# Mutating a minibinder against a pyridoxamine 5'-phosphate oxidase domain protein

The target is pyridoxamine 5'-phosphate oxidase putative domain-containing protein.

Target sequence: MRFDDRLVDFFNRPLMCIIAVADETGRPSAGRGVGFHLLEDRETVDVIFSAWQWPRLEACIRQTGRLAVTFVSPSDYVSFQLKGSAEMRETETPDLDRADRFMMAATDELESLGVPRRLIAPWLTAREARVARLMISEIYIQTPGPLAGMLAGTQTGARSQ

Starting minibinder: EPLTPEERKTVRGAVELMLAAAYSAAQYLGDPQTPENREEYRKQLIEWAMQLGGLSPEDAEKMVQDFLDSQ

All structures and binding changes here come from computational predictions, not measurements.

1. Is it true that A14F/L29I/P32H leaves binding unaffected? No, predicted binding rises, and this mutant becomes the incumbent, the design that is next mutated and used for comparison. Where Ala14 only grazes the target, Phe14 reaches a hydrophobic patch of target Pro74, Tyr77, Leu110, Leu113 and Val115. Ile29 trades target Ala22 and a backbone hydrogen bond for packing on Ala20 and Leu67, while His32 meets target Pro28. Covering the patch plausibly helps, though the mutations share the credit.

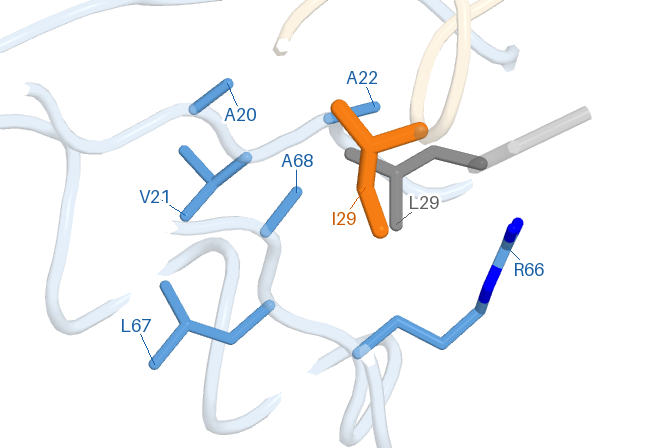
L29I beside target Ala20, Val21, Arg66 and Leu67, with the old side chain gray, the new one orange and target residues blue. Only one of the repeated predictions is pictured each time, with dashes for its possible hydrogen bonds; some don't hold up in repeat predictions, and the text doesn't count them.

2. What does L3F/E7R/W48A do to predicted binding? Collapse. The mutant cannot be placed reliably on the target, and the incumbent stays. Trp48 normally spans target Ile18, Ala30, Gly31, Arg32 and Trp54, a surface alanine is too small to cover. Replacing Leu3 and Glu7, both resting on target Pro116, may add to the damage.

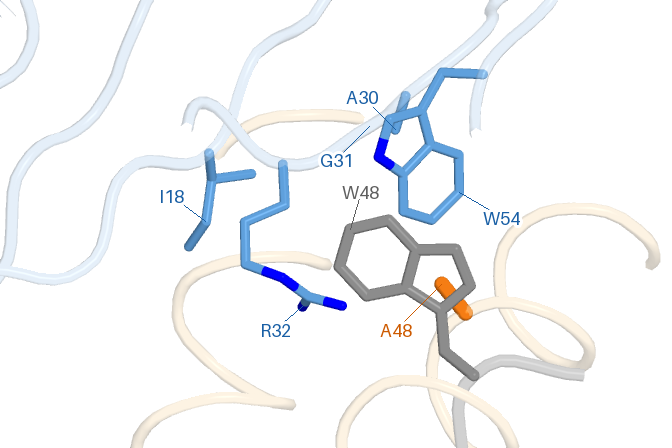
W48A with target Ile18, Ala30, Gly31, Arg32 and Trp54.

3. Does I29K/E40Q make the binder bind better? No, it is predicted to bind worse. Lys29 loses isoleucine's packing, perhaps because a positive charge suits neither target Val21 and Leu67 nor nearby Arg66. Neutral Gln40 gives up glutamate's salt bridges to target Arg27 and Arg56.

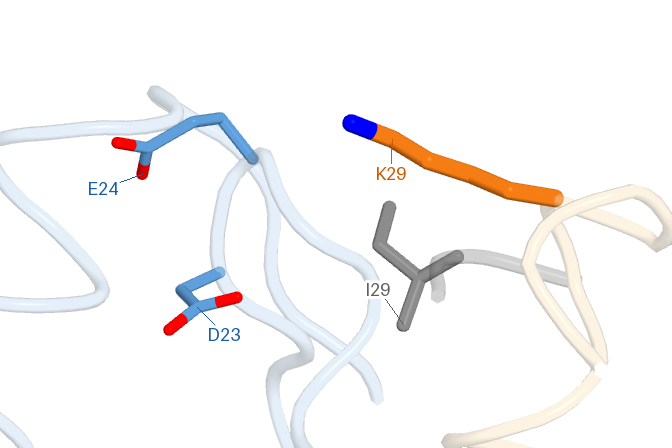
I29K near target Asp23 and Glu24, with the old binder laid onto the new pose.

4. Does S24N/Y28W/Q44W sacrifice binding strength? Yes, a great deal in the prediction. Asn24 loses serine's hydrogen bonds to target Gln81 and Gln142, and Trp44 replaces hydrogen bonds to the backbone of target Pro28 and Ala30 with packing alone. Trp28 leans on target Arg66 and Lys83, but added bulk seems a poor substitute for those polar links.

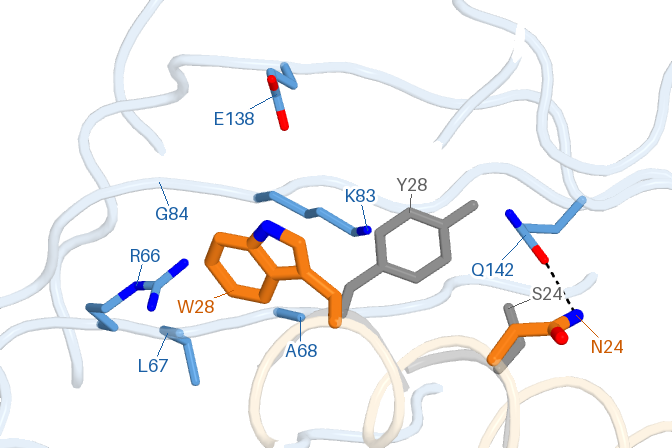
Y28W and S24N with target Arg66, Lys83 and Gln142.

5. Would Y28A/Q51E help or hurt the interaction? It is predicted to help greatly, making this the new incumbent. Unlike Gln51, Glu51 forms a salt bridge with target Arg32 and a backbone hydrogen bond with Trp123. Ala28 sheds the ring's packing, and its backbone hydrogen bond moves from target Arg66 to Lys83. Charge pairing and relief of crowding may both contribute.

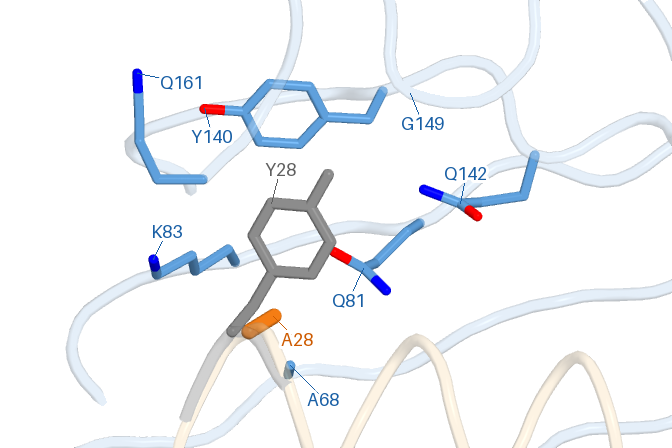
Y28A with target Ala68, Gln81, Lys83 and Tyr140.

6. Can you tell whether T10Y/A28Q compromises binding? It does, severely, according to the model. Tyr10 touches target Gly114 just as threonine does, and Gln28 adds packing on target Gln81 and Tyr140. These contacts do not explain the drop, though a longer residue 28 might shift the binder, whose Asp31 loses a backbone hydrogen bond to target Gly26.

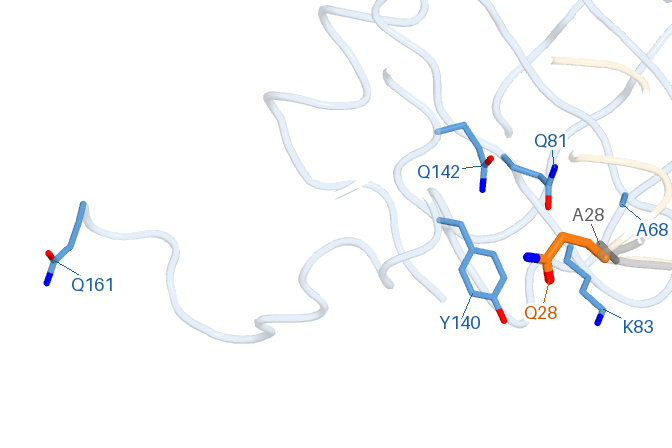
A28Q with target Gln81, Lys83 and Tyr140.

7. Is binding unaffected by W48Y/E51D/L52G? No, it is expected to drop sharply. Of tryptophan's target partners, Tyr48 keeps only Gly31 and Trp54. Asp51 retains the charge but not the salt bridge to target Arg32, and Gly52 loses packing on target Arg32 and Trp123. Shrinking these neighbors together probably leaves the site underfilled.

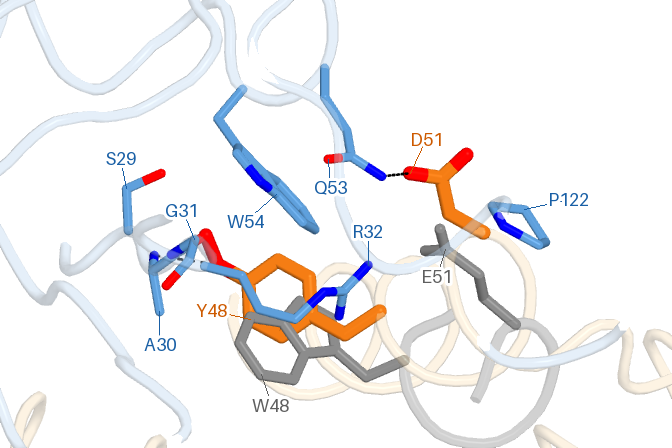
W48Y and E51D with target Gly31, Arg32, Gln53 and Trp54.

8. Which word describes predicted binding after D31F/L52Y? Decline, and a steep one. Phe31 packs against target Pro28 but abandons the backbone pairing with Gly26. Tyr52 reaches target Gln53 and Trp54, yet target Arg32 loses both leucine's packing and its salt bridge with binder Glu51. The new contacts appear to be worth less than the old.

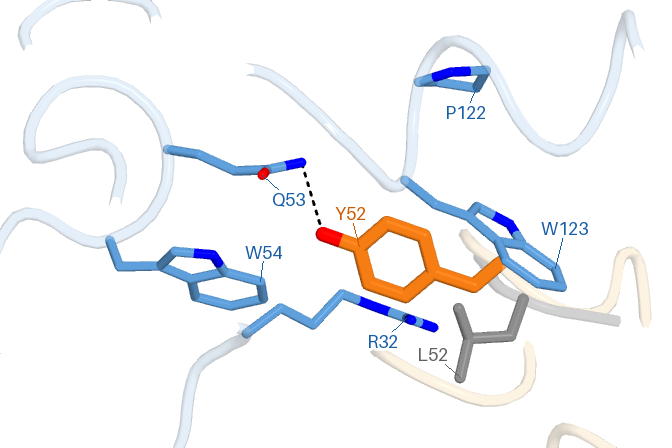
L52Y with target Arg32, Gln53, Trp54 and Trp123.

9. Does Y41I/L52M improve binding? Yes, computed binding goes up, and both mutations join the incumbent. Met52 preserves leucine's packing on target Arg32 and Trp123 and gains a backbone hydrogen bond to the latter, as binder Glu51 loses its own. Ile41 largely withdraws from target Pro28 and Ala30. Flexible methionine may fit better, but the two effects cannot be separated.

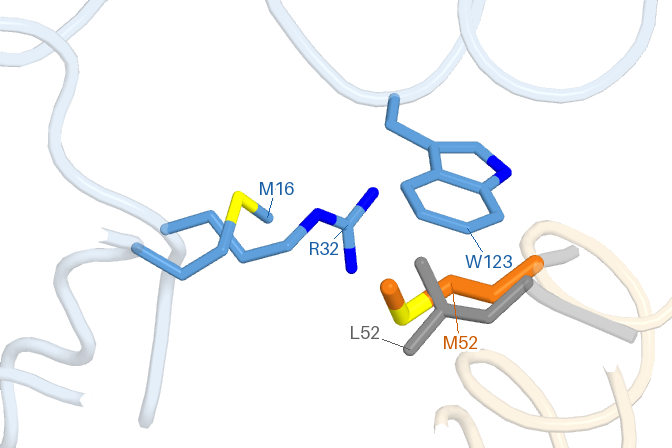
L52M with target Met16, Arg32 and Trp123.

10. Does G30A/W48Q cost binding strength? Yes, predicted strength falls. Gln48 offers a hydrogen bond to target Arg32 in place of tryptophan's broad packing. Binder Ala30 makes no lasting contact, but replacing glycine could strain its loop, so either mutation may be responsible.

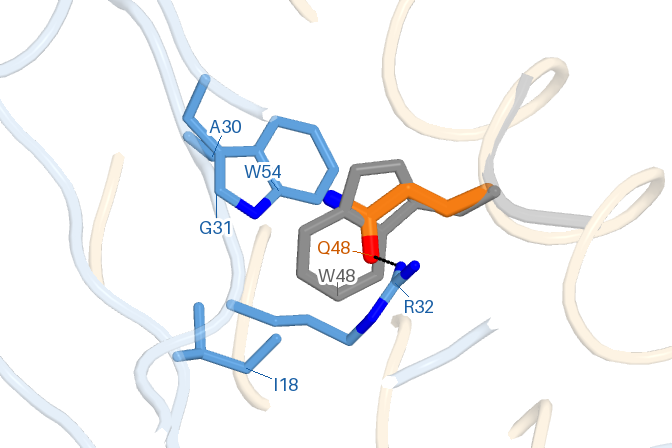
W48Q with target Ile18, Gly31, Arg32 and Trp54.

11. Would E40D/E51W help or hurt? Hurt, the model predicts. The shorter Asp40 switches its salt bridge from target Arg56 to Arg27. Trp51 merely brushes the surface, giving up the salt bridge to target Arg32 and the hydrogen bond to Gln53, which seems the likelier cost.

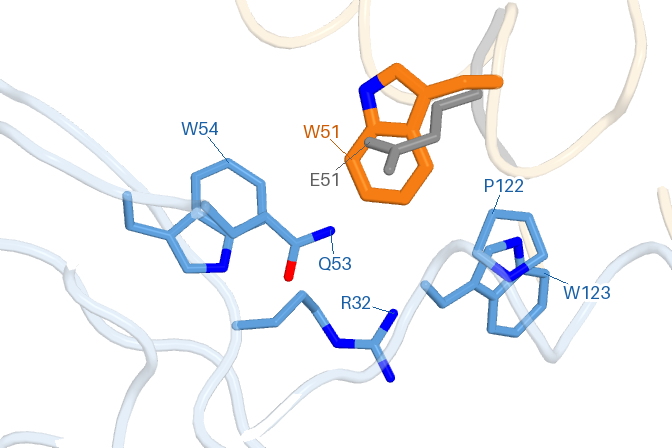
E51W with target Arg32, Gln53, Pro122 and Trp123.

12. Is binding compromised by W48D/E51S? Yes, it is predicted to weaken. Ser51 loses its polar links to target Arg32 and Gln53, while Asp48 takes over the salt bridge to that arginine. Relocating the charge apparently cannot cover the losses, which include all of tryptophan's packing.

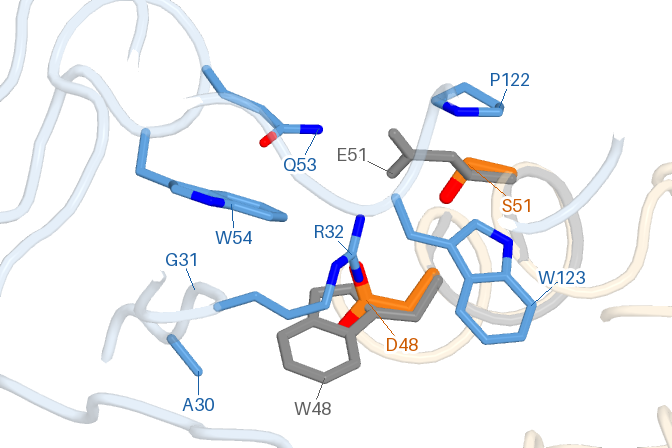
W48D and E51S with target Arg32, Gln53, Trp54 and Trp123.

13. Is it true that F14Y/A25Y/W48Y makes no difference? No, predicted binding plunges, and no dependable bound structure emerges to explain it. Tyr14 may push a hydroxyl among target Met16, Pro74 and Leu110, and Tyr25 may not fit where alanine sits near target Ala20 and Thr70. Tyr48 also offers a smaller ring than tryptophan.

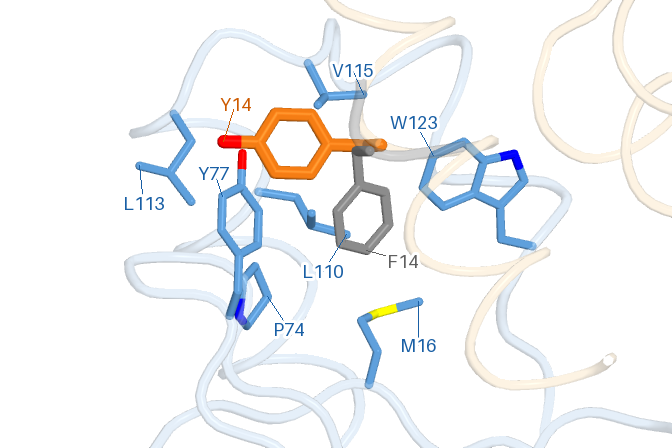
F14Y with target Met16, Pro74, Leu110 and Trp123.

14. What is the predicted binding consequence of H32L/Q33N/W48Q? Negligible, so the incumbent stays. Here Gln48 hydrogen-bonds to target Arg32 and the backbone of Ala30, and still lies against Trp54. Leu32 gains target Pro28, while residue 33 remains unengaged. These contacts may offset the missing ring, so Trp48 is not always indispensable.

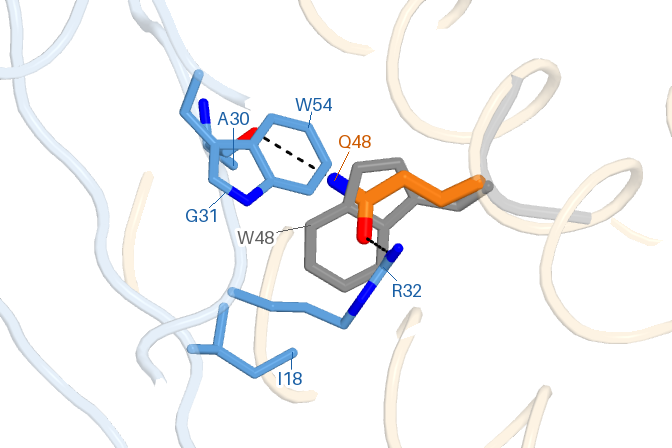
W48Q with target Ala30, Arg32 and Trp54.

15. Does T10P/N37F/M63F give a tighter grip? No, predicted binding stays about the same, and the mutations are set aside. Pro10 keeps threonine's contact with target Gly114, and neither Met63 nor Phe63 engages the target. Phe37 holds target Pro28 but releases Gly26 and Arg27, a loss perhaps balanced by a salt bridge from binder Glu7 to target Arg118.

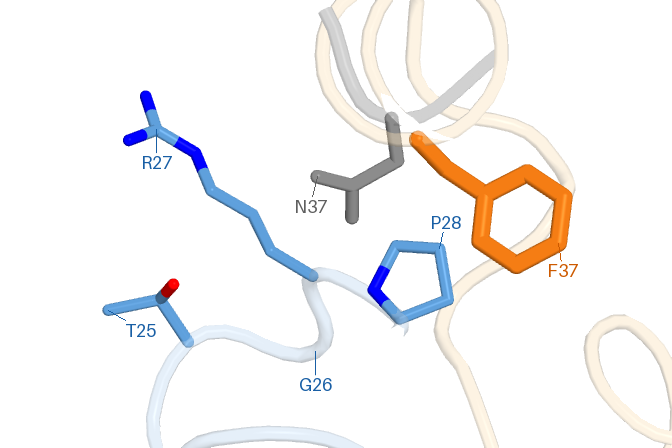
N37F with target Gly26, Arg27 and Pro28.

16. Does T10F/L17I sacrifice strength? No, modelled strength is preserved, though the incumbent keeps its place. Phe10 exchanges target Gly114 for hydrophobic Leu113 and Val115, whereas Ile17 keeps target Tyr77 but loses Val72. A gain and a loss may cancel, or both may be minor.

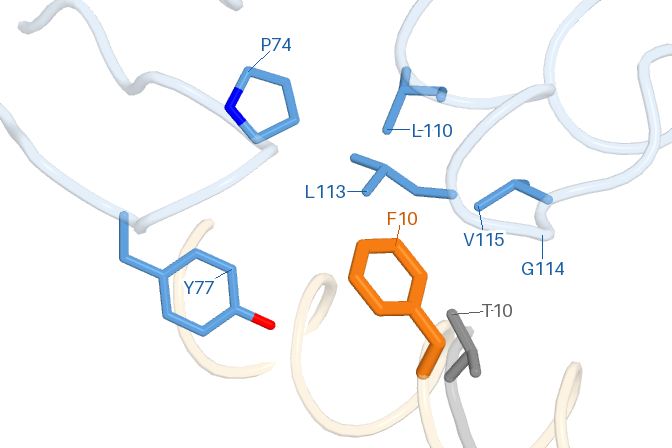
T10F with target Leu113, Gly114 and Val115.

17. Would P2D/L17W/M18K help or hurt the interaction? It is expected to hurt badly. Asp2 gains a backbone hydrogen bond to target Arg118, and Trp17 extends to target Pro144. Lys18 packs on target Met16 and Ile18 as methionine does, but brings a positive charge close to Arg32. Repulsion is a likely cause, although tryptophan's bulk could also matter.

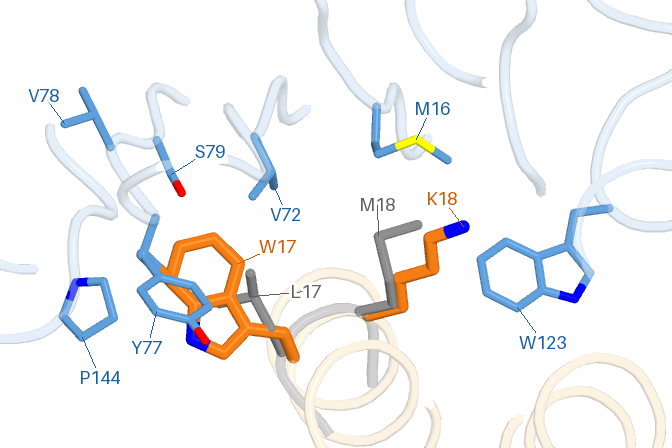
M18K and L17W with target Met16, Val72, Tyr77, Trp123 and Pro144.

18. Can you tell whether L17H/I29F/G54Y compromises binding? Predicted binding is intact but no better, so the incumbent remains. Phe29 covers much of isoleucine's site, including target Val21, Leu67 and Ala68, suggesting that another hydrophobic shape can serve. His17 retains target Tyr77 without Val72, and binder Tyr54 finds no stable partner.

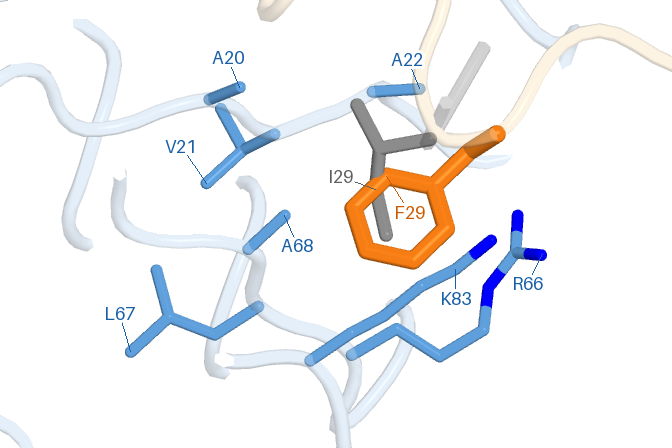
I29F with target Val21, Arg66, Leu67, Ala68 and Lys83.

19. Would A25S/Q44D/M52Y leave binding unaffected? No, computed binding falls far below the incumbent's. Ser25 gains a hydrogen bond to target Thr70, and Tyr52 gains one to target Arg32. However, Asp44 lacks glutamine's amide donor and loses its bonds to the backbone of target Pro28 and Ala30, while binder Glu40 parts from target Arg56. These losses may outweigh the gains.

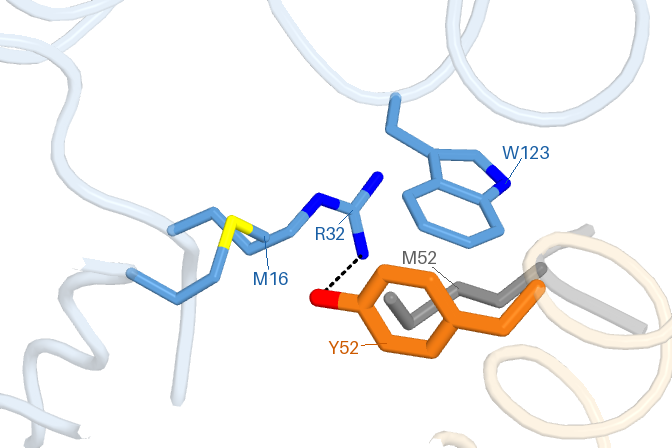
M52Y with target Met16, Arg32 and Trp123.

The best design overall is mutant 9, which carries A14F/Y28A/L29I/P32H/Y41I/Q51E/L52M. Its interface is modelled with confidence, and it is predicted to bind far better than the start.

Final sequence: EPLTPEERKTVRGFVELMLAAAYSAAQAIGDHQTPENREEIRKQLIEWAMEMGGLSPEDAEKMVQDFLDSQ

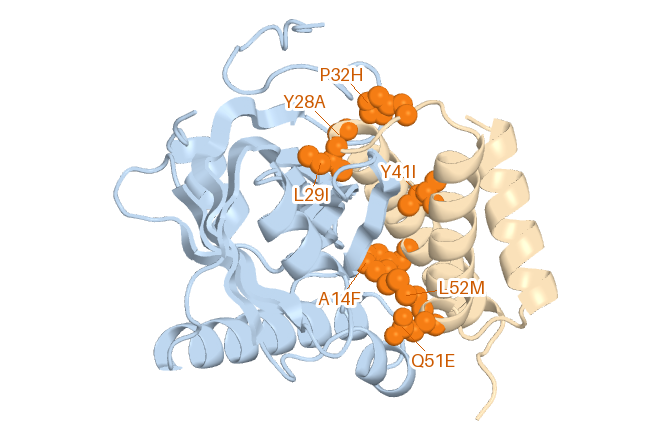
The final complex, with the target pale blue, the binder pale orange and side chains that differ from the start as orange spheres.

What does this target want from a binder? Because the mutations come in groups, each preference is an inference. Along the binder's first helix, the predictions favor hydrophobic side chains: Phe14 against target Met16, Pro74, Leu110 and Trp123, Met18 against target Ile18, and isoleucine or phenylalanine at 29 against target Val21 and Leu67. Between them they favor a small Ala28, and Ser24 for its hydrogen bond to target Gln142. In the following loop, they favor keeping the backbone of Asp31 paired with target Gly26.

On the second helix, the predictions favor an acidic residue 40 near target Arg27 and Arg56, and Gln44 for bonding to the target backbone. Target Arg32 is best surrounded by a broad Trp48, a flexible Met52 and a Glu51 long enough to pair with it, although glutamine can serve at 48 in one setting. Binder positions 10, 17 and 32 appear more forgiving. The predictions disfavor designs with lysine at 18 or 29, bulk at 25 or 28, glycine or tyrosine at 52, or new packing bought at the expense of the polar links at 24, 44 and 51.